Fitting a helical minibinder to the SUMO-conjugating enzyme SCE1

The chemical problem at this site on SCE1, a plant SUMO-conjugating enzyme, was to cover several kinds of surface at once: a helix rich in arginine and lysine, a sheet mixing nonpolar and polar side chains, and the C-terminal tail. The binder was a 64-residue pair of helices.

The target sequence was: MSGGIARGRLAEERKQWRKNHPHGFVAKPDTQADGSMNLLVWQCIIPGKAGTDWESGYYPLTMYFSEEYPSKPPKCKFPPGFFHPNVYPSGTVCLSILNEDCDWRPAITVKQVLVGIQDLLDQPNAADPAQTEGYHLFIQDTTEYKRRVRQQAKQYPASI

The starting binder was: QSIEERADEAHDELMRAMDKLIEAFKRNGGDPDDEEAERLHREFRRLYRRYMRLMKEEQEEAKQ

Here is the predicted structure of the unmutated complex.
């Protein structure tokens, strides 16, 4: 029953999300094939921030929690091949608040993680390259970088 | 059926619609003008609006 802390915390975070969540965000624990809910895997959608090249897109993201949550951060993944300088080819997000050795703290919530990832979309960190193509365009060819961002947003379109 | 249950079902439908849209783009090489992709996009938007409406109703009910 060592996993009871993680599930207890995530059950409380689900309750708080349902009471009040950031506008436009979607997040819920995954429903398994047998109909049961898996609190350790959340299916999410992050809206692109208004006023940015990301605005028109709705970006799916899966959060994977270990039994050691909240002592350890979740692993957060966009679809494989997602275009962003700080996203690995696998889709894994590179962000300091998701790194146990950097800025992760147990008090950080699912809500704060998702809002932080939304902010990361429009504010890439040049110090943490995670993919060659996105990083090189971000640094060396801003016009083409922005074009690729807008092109990707069309593939995730749900402008409201 | 409770508002919570309806919202959960709507979430699951929405995520399935997102998966279908992603798979359609993989098949068509990312062409947004593909007929199937356009249909799936319209369905995704419909489900997204429905989900958001249900979540708002749940929040209002919880204030009681």
């Amino acid at each position: 029953m060592s996993g009871g802390i993680a599930r207890g915390r995530l059950a409380e975070e689900r309750k708080q999300w349902r009471k009040n969540h950031p506008h436009g965000f979607v997040a819920k624990p995954d429903t398994q094939a047998d109909g049961s809910m898996n609190l350790l895997v959340w299916q999410c959608i992050i809206p692109g921030k208004a006023g940015t090249d990301w605005e028109s897109g709705y970006y799916p993201l899966t959060m994977y929690f270990s039994e050691e949550y909240p002592s350890k951060p979740p692993k957060c993944k966009f679809p494989p091949g997602f275009f962003h300088p700080n996203v690995y080819p696998s889709g894994t997000v590179c962000l300091s608040i998701l790194n146990e050795d950097c800025d992760w703290r147990p008090a950080i919530t699912v809500k704060q993680v998702l809002v932080g990832i939304q902010d990361l979309l429009d504010q890439p960190n040049a110090a943490d390259p995670a993919q060659t193509e996105g990083y090189h365009l971000f640094i060396q060819d801003t016009t083409e970088y922005k074009r690729r961002v807008r092109q990707q947003a069309k593939q995730y379109p749900a402008s409201i | 059926q409770s508002i919570e249950e309806r919202a959960d079902e709507a979430h699951d439908e929405l995520m399935r619609a997102m998966d279908k849209l992603i798979e359609a783009f993989k098949r068509n090489g990312g062409d947004p003008d593909d007929e199937e992709a356009e249909r799936l996009h319209r369905e995704f938007r419909r489900l997204y609006r429905r989900y958001m409406r249900l979540m708002k109703e749940e929040q209002e009910e919880a204030k009681q």

Every structure here, and every gain, loss or tie in binding, was computed rather than measured. Each step mutated the parent, meaning the best binder up to that point.

The first step looked at p.Gln59Trp, and the prediction was reduced binding. Gln59, on the second helix, had only grazed the target from Arg18 to His21. The tryptophan variant could not be placed reliably, so a lack of room for the indole was only a guess. The parent stayed.

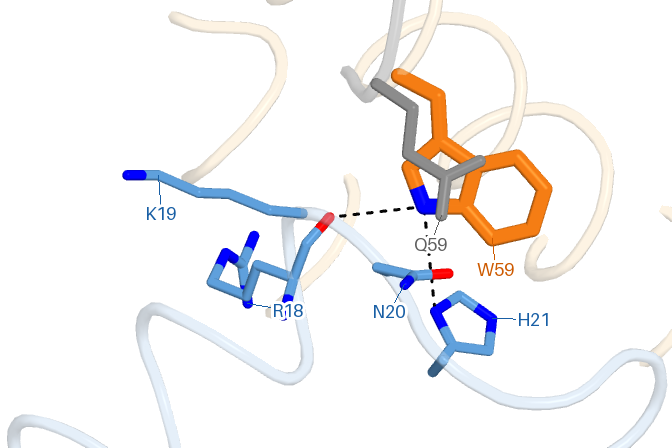
The p.Gln59Trp site, with the old side chain gray, the new one orange, and target Arg18, Lys19, Asn20 and His21 blue. Only one of the repeated predictions is pictured each time, with dashes for its possible hydrogen bonds; the description keeps to bonds found in a majority of the models.

As far as predicted binding went, p.His11Tyr with p.Phe44Tyr was severely detrimental. Binder His11 had lain against target Lys28 and hydrogen-bonded to the backbone of target Gln43, while binder Phe44 rested on target Ile45 and Tyr58. The pair gave no trustworthy complex and was dropped, with neither mutation separable as the cause.

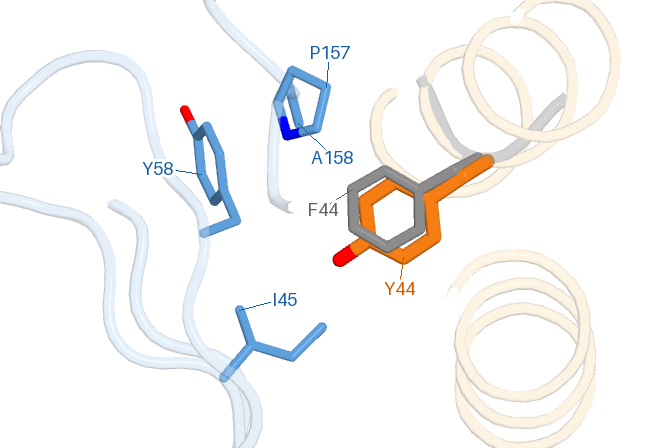
The p.Phe44Tyr mutation overlaid on the parent's pose, with target Ile45, Tyr58, Pro157 and Ala158.

With p.Phe25Tyr and p.Ala62Leu, modelled binding came out stronger than the parent's. The ring at position 25 stayed against target Gln155. Near the end of the second helix, leucine reached target Arg18 and Lys19, where alanine had made no lasting contact, and binder Arg45 picked up target Ile160. Leucine suits the aliphatic stems of basic residues, but the credit belonged to the pair, and both were kept.

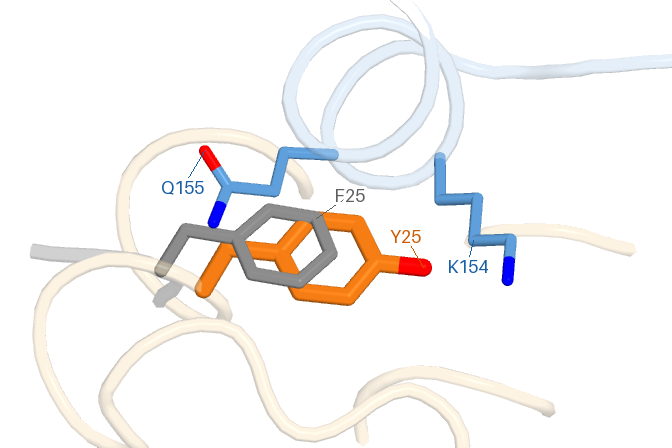
The p.Phe25Tyr mutation beside target Lys154 and Gln155.

For the binder carrying p.Tyr48Phe, computed association was strongly disfavored. The ring, midway along the second helix, still lay on target Val26 and Tyr58, but the hydrogen bond to the backbone of target Gly24 went with the hydroxyl, probably the main cost. Binder Arg45 also left target Ile160, and a new backbone hydrogen bond from binder Gly30 to target Gln155 did not compensate. Tyr48 stayed.

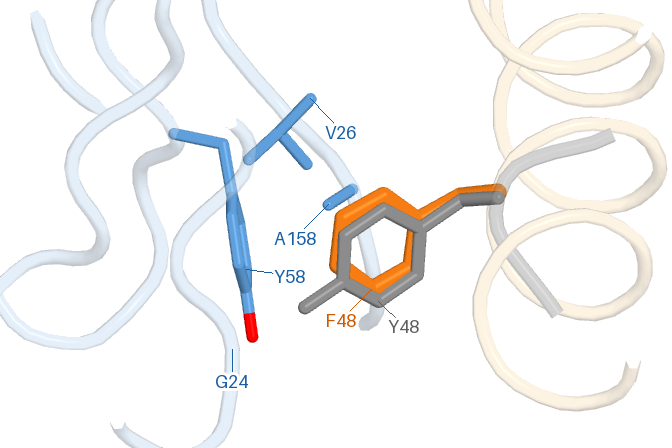
The p.Tyr48Phe mutation among target Gly24, Val26, Tyr58 and Ala158.

Next came p.Lys63Asn, predicted to enhance binding greatly. Lys63, by the binder's C terminus, had no stable partner, whereas asparagine hydrogen-bonded to the backbone of target Lys19. Removing a positive charge near a basic helix may also have helped. This became the parent.

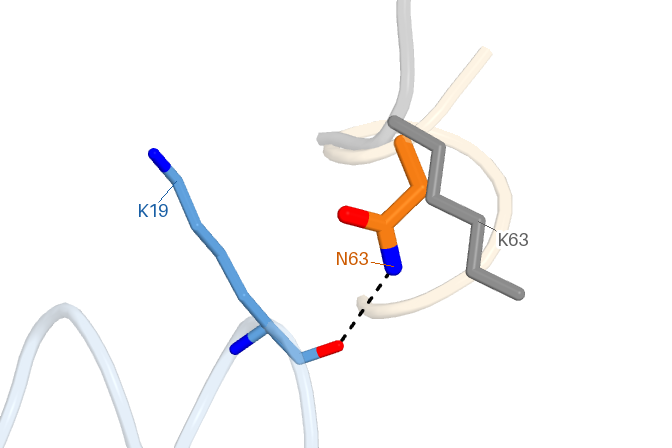
The p.Lys63Asn mutation next to target Lys19.

For modelled binding, p.Glu4Lys with p.Arg45Lys was highly detrimental. Binder Glu4 had formed salt bridges with target Arg14 and Arg18, and binder Arg45 had leaned on target Ile160. Charge reversal was the natural suspect, but the variant had no dependable placement and neither change was isolated. Both were discarded.

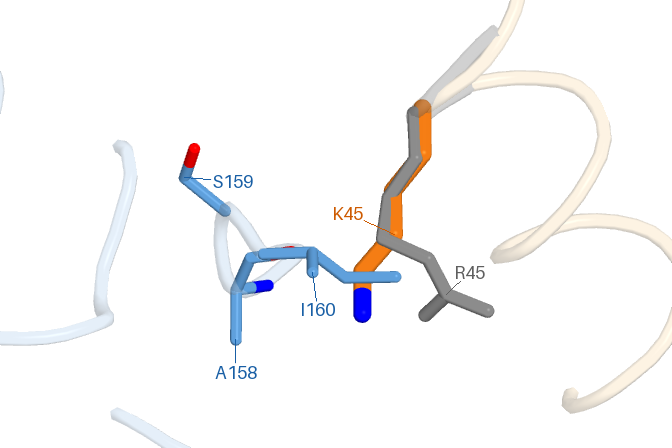
The p.Arg45Lys mutation superposed on the parent's pose, with target Ala158, Ser159 and Ile160.

With p.His41Arg, predicted binding came out weaker, and the parent stood. Both side chains met target Pro157 from the second helix, so the contacts did not explain the loss. A flexible cation may have been a poor neighbor for the nonpolar proline ring.

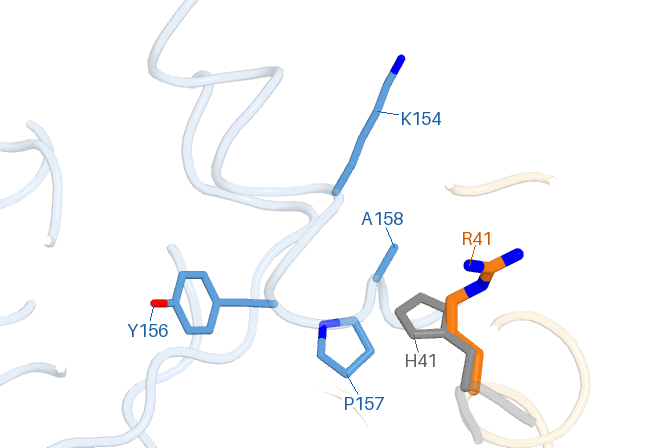
The p.His41Arg mutation with target Lys154, Tyr156, Pro157 and Ala158.

For the binder carrying p.Arg16Ala, computed association was on par with the parent. Neither residue at this first-helix position engaged the target consistently. Elsewhere, binder Asp8 gained a salt bridge to target Arg18, while binder Met18 lost touch with target Tyr58 and Pro157. The mutation was not kept.

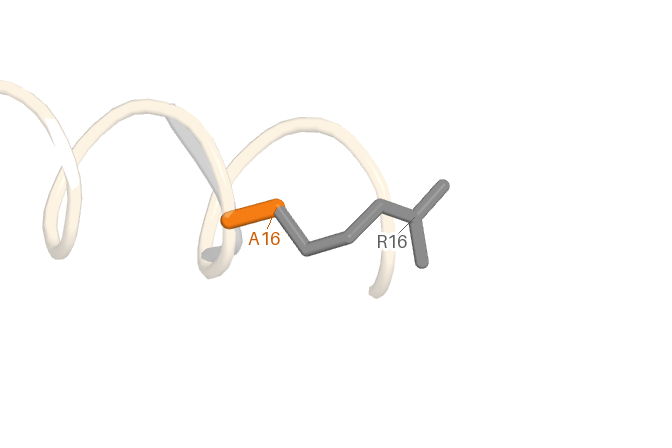
The p.Arg16Ala mutation, with no target residue near enough to draw.

The following step examined p.Glu4Leu, and the prediction was weaker binding. Leucine, early in the first helix, still lay against target Arg18 and hydrogen-bonded to it through the binder backbone, but the salt bridges to target Arg14 and Arg18 were gone. That suggested the charge itself mattered, and Glu4 remained.

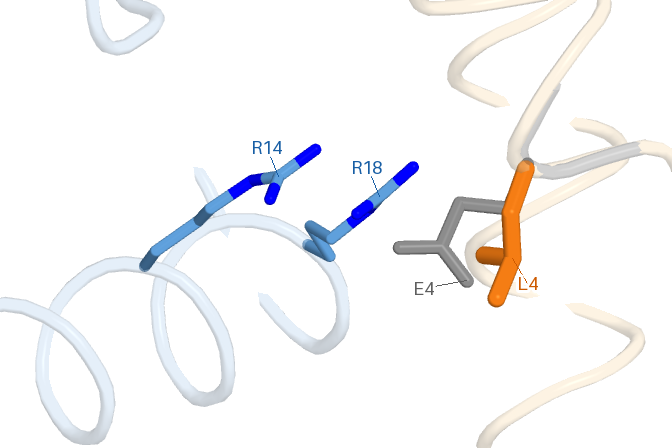
The p.Glu4Leu mutation facing target Arg14 and Arg18.

As for computed binding, p.Leu14Phe was very damaging and was rejected. Leu14 had reached from the first helix onto Val26 and Ile45 of the target's sheet. No convincing complex emerged with phenylalanine; perhaps the rigid ring was too big for that space.

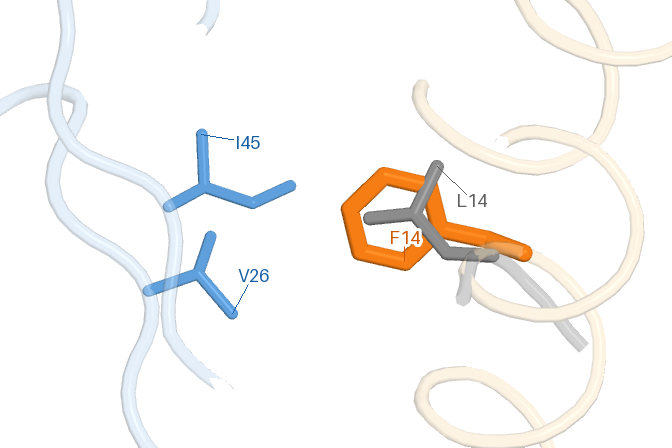
The p.Leu14Phe mutation with target Val26 and Ile45.

With p.Tyr48Met, modelled binding fell below the parent's. Methionine kept the packing against target Val26 and Tyr58, and both it and binder Met52 reached target Ile160. Like phenylalanine, however, it lacked the hydrogen bond to target Gly24, which the extra packing apparently could not replace. Tyrosine was retained.

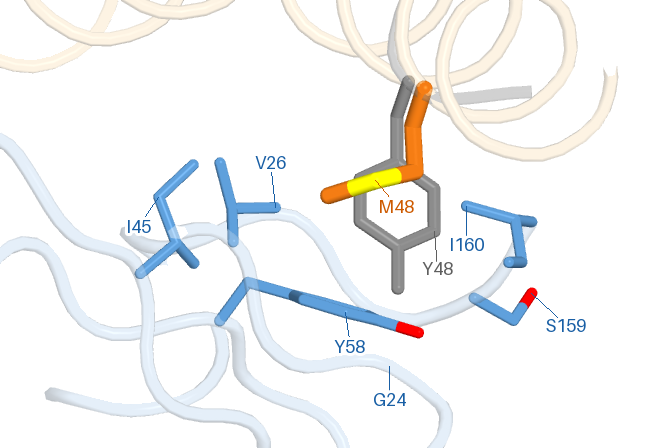
The p.Tyr48Met mutation amid target Gly24, Val26, Tyr58 and Ile160.

For the binder carrying p.Glu58Asp, predicted association was favored over the parent. The shorter acid, late in the second helix, preserved the salt bridge to target Arg18 while giving up packing against it. No new contact explained the gain, although aspartate has less flexibility to lose on pairing. Asp58 was carried forward.

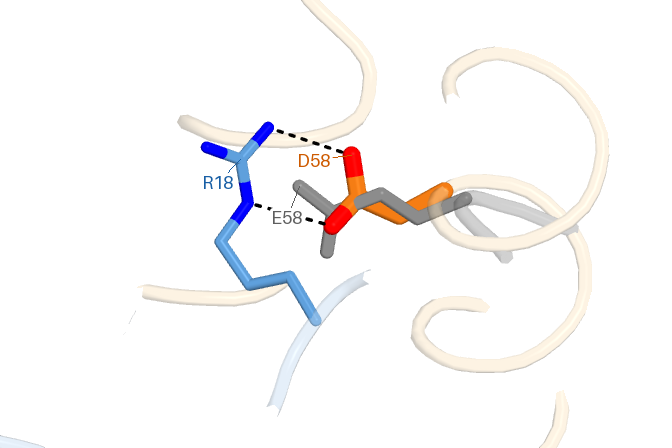
The p.Glu58Asp mutation opposite target Arg18.

On this new parent p.Tyr48Phe came up again, and the predicted call was reduced binding. Phenylalanine touched target Gly24, Val26 and Tyr58 without the hydrogen bond. The penalty was smaller than before, but again pointed to the hydroxyl, and the parent stayed.

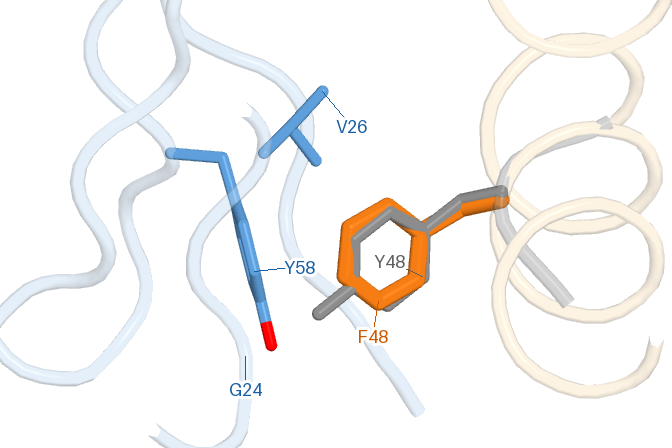
The p.Tyr48Phe mutation against target Gly24, Val26 and Tyr58.

As far as computed binding went, p.Leu62Met was neutral. Methionine covered target Arg18 and Lys19 as leucine had, suggesting that either nonpolar side chain would serve. Leu62 remained.

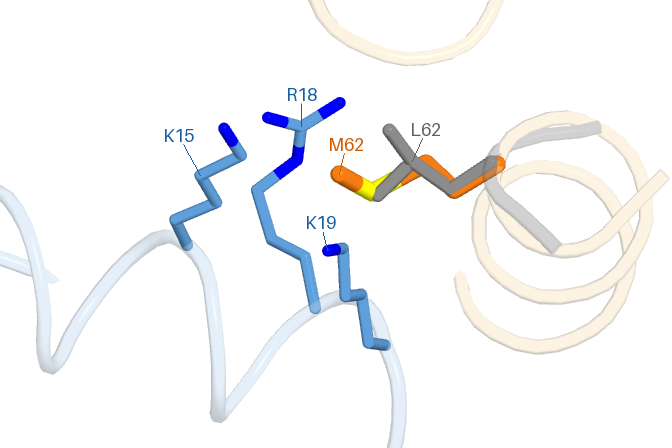
The p.Leu62Met mutation alongside target Lys15, Arg18 and Lys19.

With p.Met52Glu, predicted binding came out much weaker. Met52, on the second helix, had covered target Gly24, whereas glutamate found no lasting partner. Glycine offers no countercharge to repay stripping water from a carboxylate, which may explain the loss. The mutation was dropped.

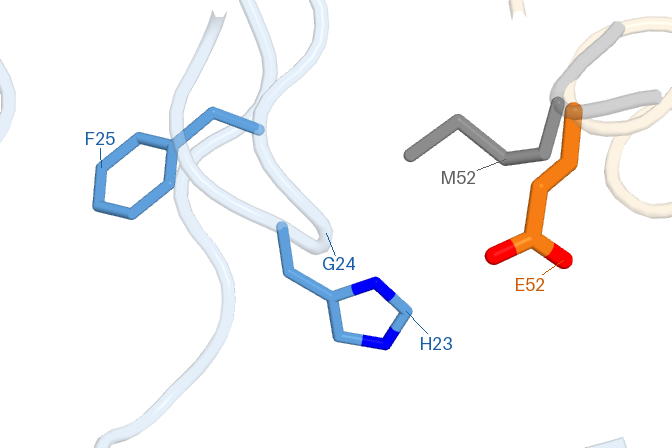
The p.Met52Glu mutation near target His23, Gly24 and Phe25.

For the binder carrying p.Leu14Asp, modelled association was heavily disfavored, and Leu14 stayed. The variant could not be positioned with any certainty. Presumably a charge was unwelcome where leucine had met the nonpolar target residues Val26 and Ile45.

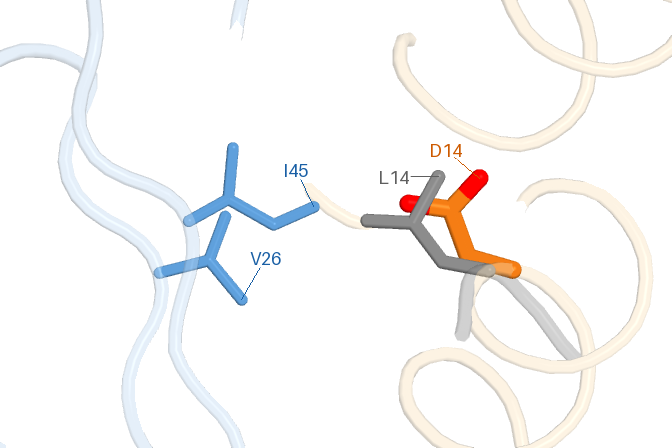
The p.Leu14Asp mutation laid onto the parent's pose, with target Val26 and Ile45.

Another step combined p.Phe44Met and p.Arg45Met, with a prediction of sharply reduced binding. Phe44 had spanned target Ile45, Tyr58 and Pro157, but methionine merely brushed the proline. Binder position 45 traded target Ile160 for target Tyr58. Losing the broad ring was a plausible cause, though never tested alone, and neither mutation was kept.

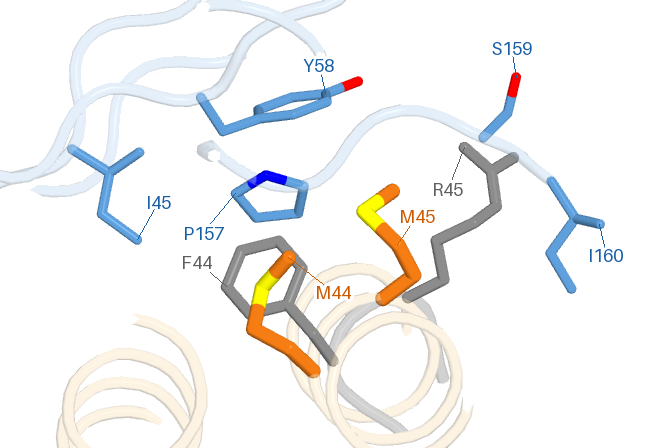
The p.Phe44Met and p.Arg45Met mutations with target Ile45, Tyr58, Pro157 and Ile160.

In terms of expected binding, p.Asn28Ala with p.Tyr48Met was strongly detrimental. Position 28, on the first helix, had no persistent target contact either way. Met48 again lacked the bond to target Gly24, and binder Arg45 lost target Ile160. The drop exceeded that for p.Tyr48Met alone, but the parent had changed too, so alanine could not simply be blamed. The pair was set aside.

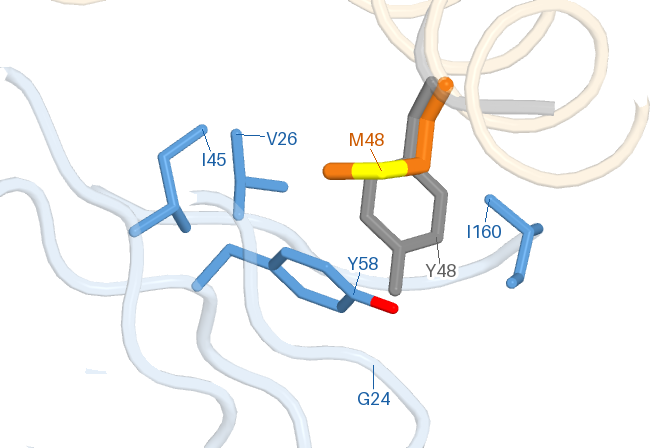
The p.Tyr48Met mutation with target Gly24, Val26, Ile45, Tyr58 and Ile160.

With p.His41Ile, computed binding came out stronger than the parent's. Isoleucine still sat on target Pro157, and nearby contacts shifted: binder Met18 gained target Tyr156, binder Tyr25 hydrogen-bonded to the backbone of target Gln155, and binder Pro32 met that same glutamine, while binder Arg45 released target Ile160. A compact nonpolar side chain may have seated the tail better than histidine or arginine did. Ile41 was kept.

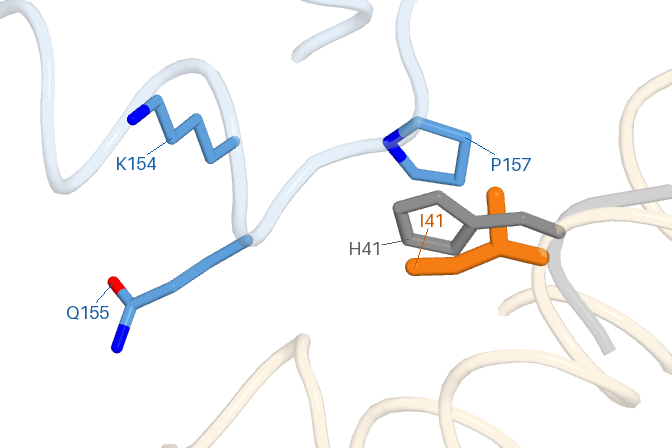
The p.His41Ile mutation beside target Lys154, Gln155 and Pro157.

The best design overall carried p.Phe25Tyr, p.His41Ile, p.Glu58Asp, p.Ala62Leu and p.Lys63Asn. It was predicted to bind far better than the starting binder, with a confidently modelled interface.

Its sequence was: QSIEERADEAHDELMRAMDKLIEAYKRNGGDPDDEEAERLIREFRRLYRRYMRLMKEDQEELNQ

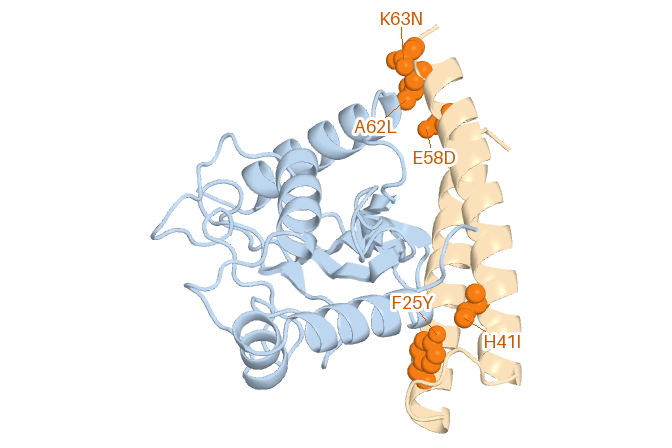
The whole final complex, with the target pale blue, the binder pale orange and the side chains that differ from the start as orange spheres.

Taken together, the predictions favored a nonpolar center on the target's sheet, with an aliphatic leucine at binder position 14 and, less certainly, phenylalanine at 44. Beside target Gly24 they favored a nonpolar methionine at binder position 52 and a tyrosine at 48, supplying both ring and hydroxyl. The target's basic helix was best matched by acids at binder positions 4 and 58, the latter preferably aspartate, with leucine or methionine at 62 and a hydrogen-bonding asparagine at 63. Toward the target's tail, the models preferred isoleucine at binder position 41, accompanied by a Tyr25 whose own contribution was never isolated. On the binder, they argued against an aromatic ring or an acid at 14, arginine at 41, glutamate at 52, and giving up either the charge at 4 or the hydroxyl at 48.